User: The target is an AraC family transcriptional regulator from Nocardia: MSRAFGSKELPLQLRSDLESEGIVVFGPVGGSVAHRSYRTTLHYASSNWENIAAGTIAMSRRRLIVWGNGTALVDVPLGHPAVTMEHQGPERMLLEADDFAVNRSRTGWTTLMLRTIHAPRIIQVYAEGVGVQP

The starting antibody Fv, with VH and VL each numbered sequentially, is: VH: QVQLVQSGAEVKKPGSSVKVSCKASGYTSVRYTIHWVRQAPGQGLEWMGIIAMEDGDTYYNQRFKGRVTITADESTSTAYMELSSLRSEDTAVYYCARSKVRLFRLEYWGQGTLVTVSS VL: DIVMTQTPLSLSVTPGQPASISCRSSQSLLDSDGFTELHWYLQKPGQSPQLLIYKASFRFSGVPDRFSGSGSGTDFTLKISRVEAEDVGVYYCMQSKDYPFTFGQGTKLEIK

Co-folded model of the target and the binder:
């Protein structure tokens, strides 16, 4: 629900946390997001896709965050196996996350089609897995 | 990383059954499904059915009219496909393949198991 | 059942030249999330199939960027910008929009 004081921008506290973790990438991100929720294990319901508004993509030494639409669309440790990323062009990438495996209080699959000048570096650093939690 | 290893080739007589195993190694915490796909000699691919490893839920291609049974043992990361009432037309290579739950693209495939049905 | 039709069924290409393979579905493969449930596989001689492209246009991990997929609705194309010897084999499209999932007949790619 809540946006940071009438803005969909990344909260200042989160920006501060990322700075203390050591920022590797920080910048605007565009694109779209969609979600598959469970009906049964072999059947799903899909949301319509939404544009990412006021998007920020940030990578620290510990994690990757994609902020947009007033929320953390993705917040995952570097190299987490439940998240995959694929090049889709020089400044485009696909990100897919099994929400339950990343955070046991969430369910479904989140798919992001992202536009960012940082796509190659994000994919490279994420694969190195420096921030992966035990 | 992810590897699917299937049981060895089998020669069967018409009317009998065959059970092929598919063991996944390199398992992660990602929930996944196992599909079975067959390929008759010189022919294309035919999807047979799917099982969700976490709960055993299945969906079958009706072309097999209840002759196929897919089961799973999650504790050993192994799926099984049993095809009954074998006919010579069932001679094929049987593949298992893995997809993430609800994403349905077949990301990793087993090596295939040749089943030969001869009278 | 959704019928998948590939053309051509056989293709012979000079190394370094482009190749294009078409796949048509009997029903739309578009999901409500805006993604298309169409996937491409390559089966090299003597090997199991391997995933190349998913959701019509997304390259799977490790697939060279000379492979690209396009199309929506019912008409889809796989392109190889410069064919190499390792690209020989049979290419299949597959839909995962509705059960049972179905494949096209395959397109055999050979080097001329």

Every structure and outcome here is predicted, and none is measured.

VH Leu103 rests on target Trp109, VH Arg105 pairs with target Glu96, and VL Tyr54 lies against target Leu94. Would VH L103V/R105N with VL Y54F be a gain or a loss for binding?

Advisor: A predicted loss. No reliable pose emerges, so the new contacts are unknown. Removing the charge that pairs with target Glu96 is a plausible cost, though any of the mutations could contribute.

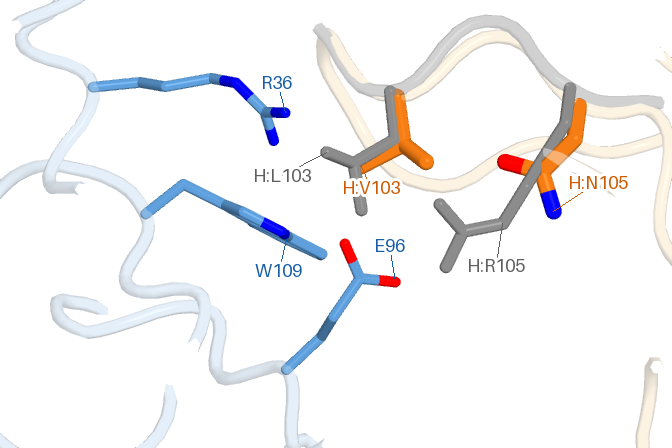
VH L103V/R105N beside target Arg36, Glu96 and Trp109, with old side chains gray, new ones orange and target residues blue. Dashes in these pictures mark polar contacts in a single prediction; only those that persist from model to model count as bonds in the text.

User: VH Thr28 has no stable contact, VH Ile50 meets target Leu42, and VL Phe58 covers target Gln88, Leu94 and Met113. Tighter or looser binding after VH T28W/I50W with VL F58H?

Advisor: Looser, by prediction, with no dependable placement. Tryptophan may crowd target Leu42, and the more polar histidine may suit a largely greasy patch poorly.

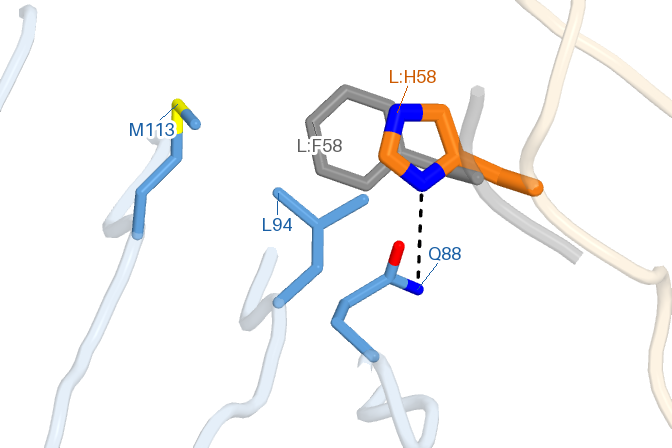
VL F58H with target Gln88, Leu94 and Met113.

User: VL Ser32 hydrogen-bonds to the backbone of target Ser46, and VL Tyr54 touches target Leu94. Should I expect VL S32L/Y54T to boost binding?

Advisor: No, expect a decline. The geometry is uncertain, but leucine has no hydroxyl for that bond, and threonine may not reach target Leu94.

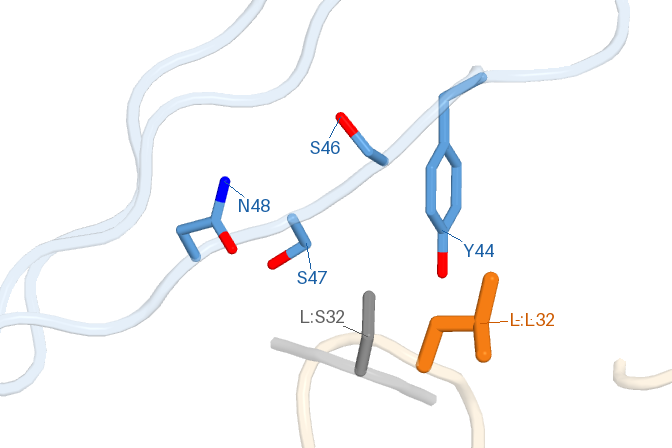
VL S32L near target Tyr44, Ser46, Ser47 and Asn48.

User: VL Gly34 and Phe60 graze target Trp49 and Glu86 respectively, while VL Lys55 pairs with target Glu96 near the like-charged target Arg36. Would VL G34W/K55H/F60N bind better or worse than the parent sequence?

Advisor: Worse, as computed. Without a trustworthy pose, I can only suspect the loss of lysine's salt bridge or the bulk replacing a flexible glycine.

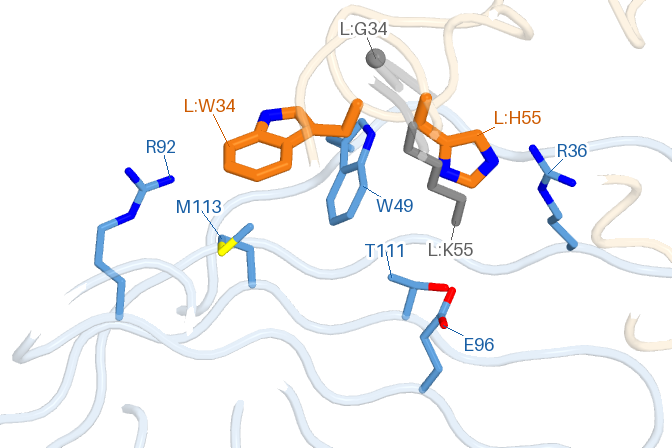
VL G34W/K55H around target Arg36, Trp49 and Glu96.

User: VH Asp57 touches target Leu42. VH Arg102 lies across target Tyr38, Thr41 and Tyr44, hydrogen-bonding to target Arg36 and Thr40. VL Asp31 pairs with target Arg36 and bonds to target Tyr44 and Ser46. In which direction does VH D57E/R102G with VL D31E push binding?

Advisor: Sharply upward in the predictions, making this the parent sequence. VH Glu57 hydrogen-bonds to target Thr40 and the backbone of target Thr41 and Leu42. VL Glu31 keeps the hydrogen bonds but loses the salt bridge. VH Gly102 makes little contact, while neighboring VH Val101 now settles against target Tyr38 with a backbone hydrogen bond. Shedding arginine's bulk may let CDR-H3 fit more closely, although no mutation is tested alone.

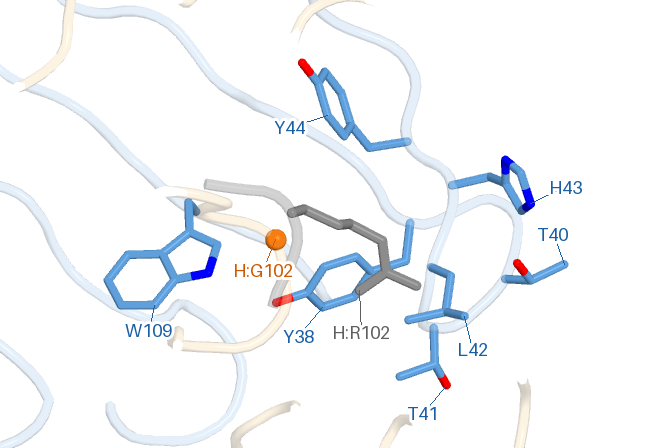
VH R102G among target Tyr38, Thr40, Thr41 and Tyr44.

User: VH Thr33 brushes target Leu42, in the loop that VH Glu57 holds. In deciding what to keep, may I ask whether VH T33M/E57S should bind worse than the parent sequence?

Advisor: No, it is predicted to bind about the same, so the parent sequence stays. Both new residues lean on target Leu42, and the glutamate's hydrogen bonds vanish. Either those bonds matter little or methionine compensates.

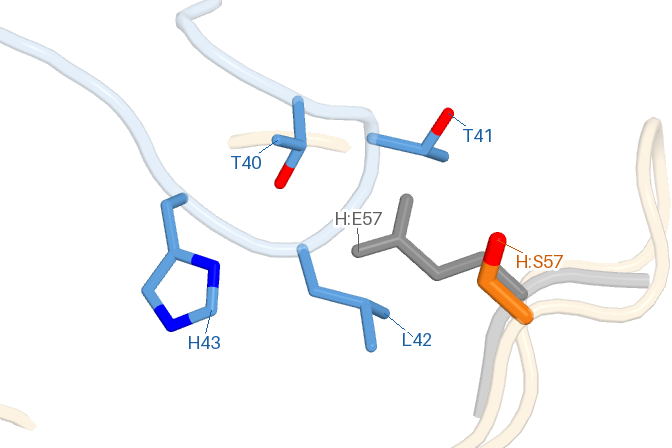
VH E57S beside target Thr40, Thr41, Leu42 and His43.

User: VL Asp33 and Lys55 form salt bridges with target Arg36 and Glu96 respectively. Would VL D33N/K55N be a gain or a loss?

Advisor: A modelled loss. VL Asn33 sits against target Ser46 and Ser47, and VL Asn55 hydrogen-bonds to target Arg36. Relieving the repulsion between lysine and arginine apparently fails to repay the lost salt bridges.

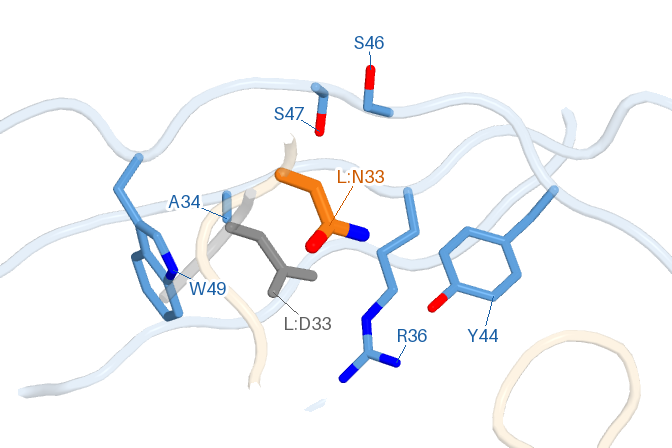
VL D33N near target Arg36, Ser46 and Ser47.

User: VH Leu103 contacts target Trp109, and VL Tyr54 target Leu94. VL Tyr99 bonds to the backbone of target Leu42 and rests on target His43. Tighter or looser after VH L103H with VL Y54G/Y99H?

Advisor: Looser is the prediction, and the pose shifts. VH His103 keeps target Trp109 and bonds to target Glu96, but VL Gly54 loses contact and VL His99 only skims target Thr41. Losing the tyrosines may outweigh the new bond.

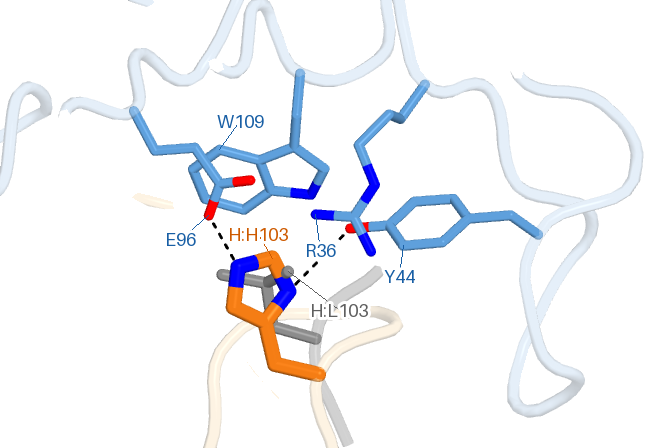
VH L103H with target Glu96 and Trp109.

User: VL Phe35 covers target Thr111 and Met113, while VL Ser61 just reaches target Glu86. Should I expect VL F35D/S61R to boost binding?

Advisor: No, a decline is expected. VL Asp35 hydrogen-bonds to target Trp49 and VL Arg61 gains a salt bridge to target Glu86, while VH Val101 loses its bond to target Tyr38. The new polar contacts probably cannot replace an aromatic ring on a mostly nonpolar surface.

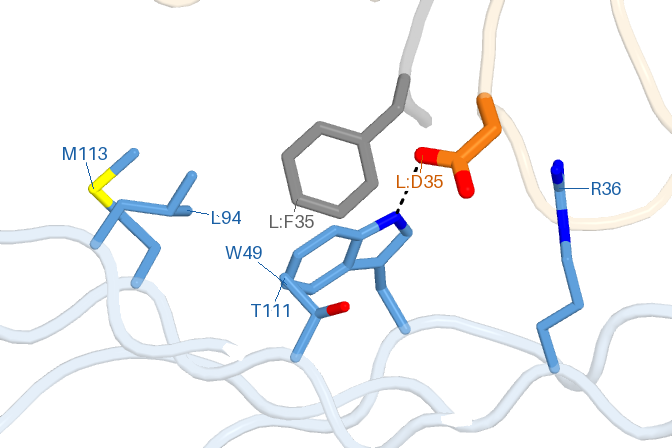
VL F35D among target Trp49, Thr111 and Met113.

User: VH Arg31 lightly contacts target Tyr38 and Asp98, VL Asp33 pairs with target Arg36, and VL Arg59 grazes target Glu86. Would VH R31K with VL D33L/R59Y bind better or worse than the parent sequence?

Advisor: Worse, by prediction. VH Lys31 has no lasting contact, while VL Leu33 and Tyr59 make backbone hydrogen bonds to target Asn48 and Gln88 respectively. As in the candidate with VL D33N, target Arg36 loses an acidic partner, a plausible shared cause.

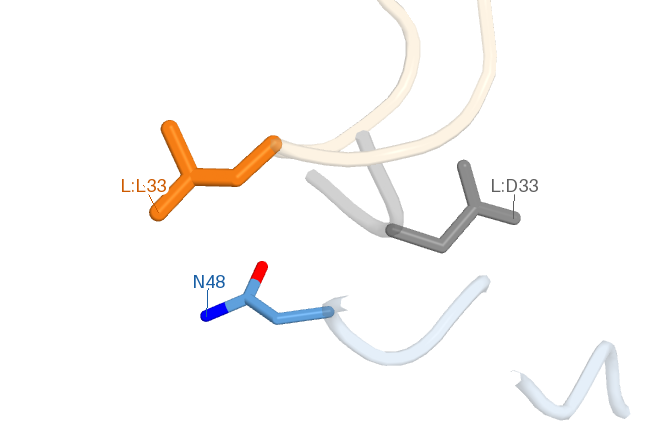
VL D33L near target Asn48, with the old binder overlaid on the new pose.

User: VH Tyr59 skims target Leu42 and His43, which VL Tyr99 holds by a hydrogen bond and packing. In which direction does VH Y59V with VL Y99V push binding?

Advisor: Downward, as modelled. VH Val59 nestles against target Leu42, but VL Val99 loses steady contact. Valine lacks the hydroxyl and probably the reach for this loop.

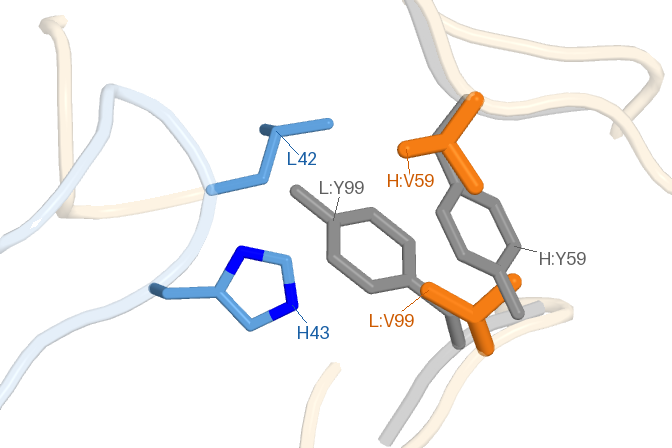
VH Y59V and VL Y99V beside target Leu42 and His43.

User: VH Tyr32 has no consistent contact, VH Phe104 lies on target Tyr44, and VH Arg105 pairs with target Glu96. To decide what to keep, should VH Y32D/F104N/R105E bind worse than the parent sequence?

Advisor: Yes, it is predicted to bind far worse, and no credible pose results. Glutamate would likely repel target Glu96, while asparagine gives up the aromatic packing.

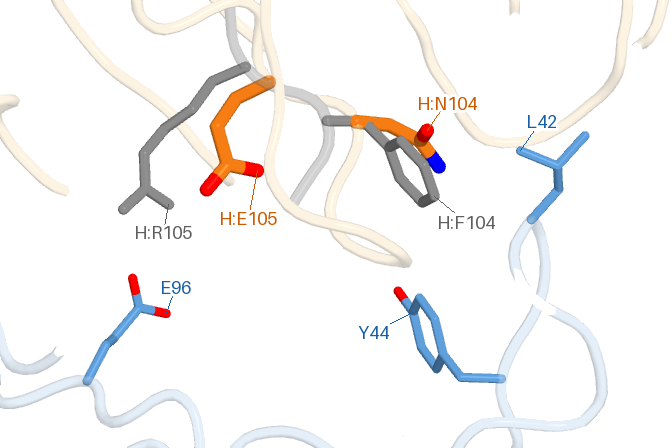
VH F104N/R105E with target Leu42, Tyr44 and Glu96.

User: VH Ser29 brushes target His80 and Pro81, and VH Glu57 hydrogen-bonds to target Thr40, Thr41 and Leu42. Would VH S29Y/E57Q be a gain or a loss?

Advisor: A predicted gain, and this candidate becomes the parent sequence. VH Tyr29 spreads over target Pro81, Ala82, Asp98 and Trp109, hydrogen-bonding to the aspartate. VH Gln57 drops the hydrogen bonds but stays against target Leu42. The tyrosine's added surface is the likelier cause, though the mutations are not separated.

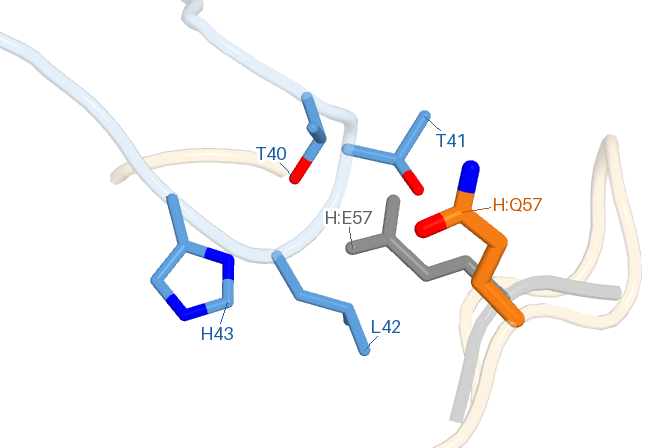
VH E57Q beside target Thr40, Thr41, Leu42 and His43.

User: VH Tyr29 now covers that patch, and VL Tyr99 holds target Leu42 and His43. Tighter or looser after VH Y29A with VL Y99L?

Advisor: Much looser, as computed. VH Ala29 scarcely reaches target Pro81 and Ala101, and VL Leu99 only grazes target His43. Each loses ring packing and a hydrogen bond, so both probably contribute.

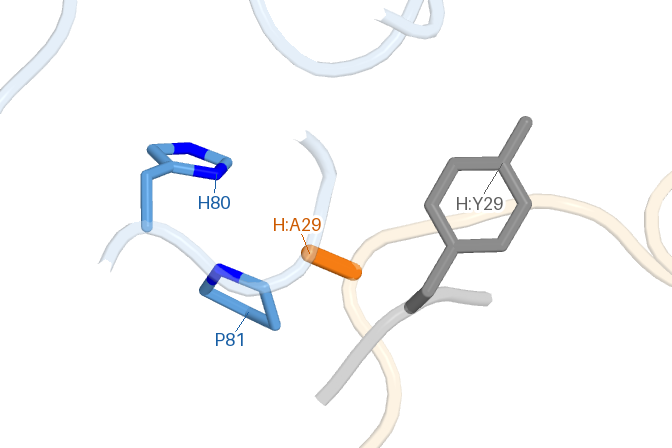
VH Y29A near target His80 and Pro81, with the old binder overlaid on the new pose.

User: Which candidate ranks highest overall?

Advisor: The one carrying VH S29Y/D57Q/R102G and VL D31E, which has a confidently modelled interface and is predicted to bind far better than the start: VH: QVQLVQSGAEVKKPGSSVKVSCKASGYTYVRYTIHWVRQAPGQGLEWMGIIAMEDGQTYYNQRFKGRVTITADESTSTAYMELSSLRSEDTAVYYCARSKVGLFRLEYWGQGTLVTVSS VL: DIVMTQTPLSLSVTPGQPASISCRSSQSLLESDGFTELHWYLQKPGQSPQLLIYKASFRFSGVPDRFSGSGSGTDFTLKISRVEAEDVGVYYCMQSKDYPFTFGQGTKLEIK

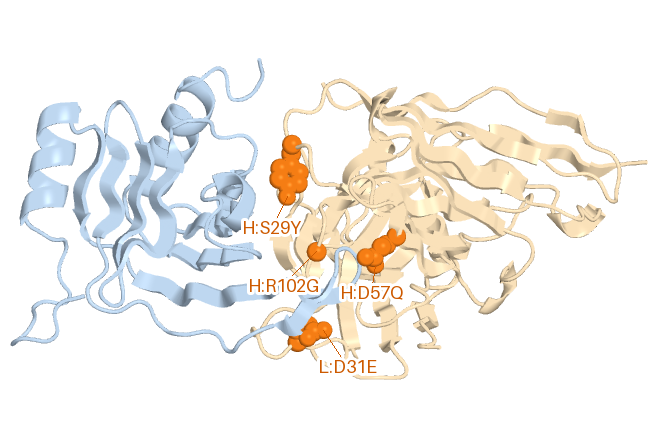
The whole final complex, with the target pale blue, the binder pale orange and side chains that differ from the start as orange spheres.

User: What does this target want from a binder?

Advisor: The predictions favor aromatic packing around paired charges, though each position's role is inferred from combined mutations. Tyrosine suits VH 29 and VL 99, where it both packs and hydrogen-bonds. VL Phe35, Tyr54 and Phe58 cover the strand surface around target Leu94 and Met113, while VH Leu103 and Phe104 meet target Trp109 and Tyr44. Acidic VL Asp33 and Glu37 pair with target Arg36, and basic VH Arg105 and VL Lys55 with target Glu96. Glycine at VH 102 and glutamate at VL 31 belong to the favored combination, and VH 57 seems to tolerate several polar side chains.

The predictions argue against neutralizing or reversing the charges at VL 33, VL 55 and VH 105, and against trading interface rings for smaller side chains, even when new polar contacts appear.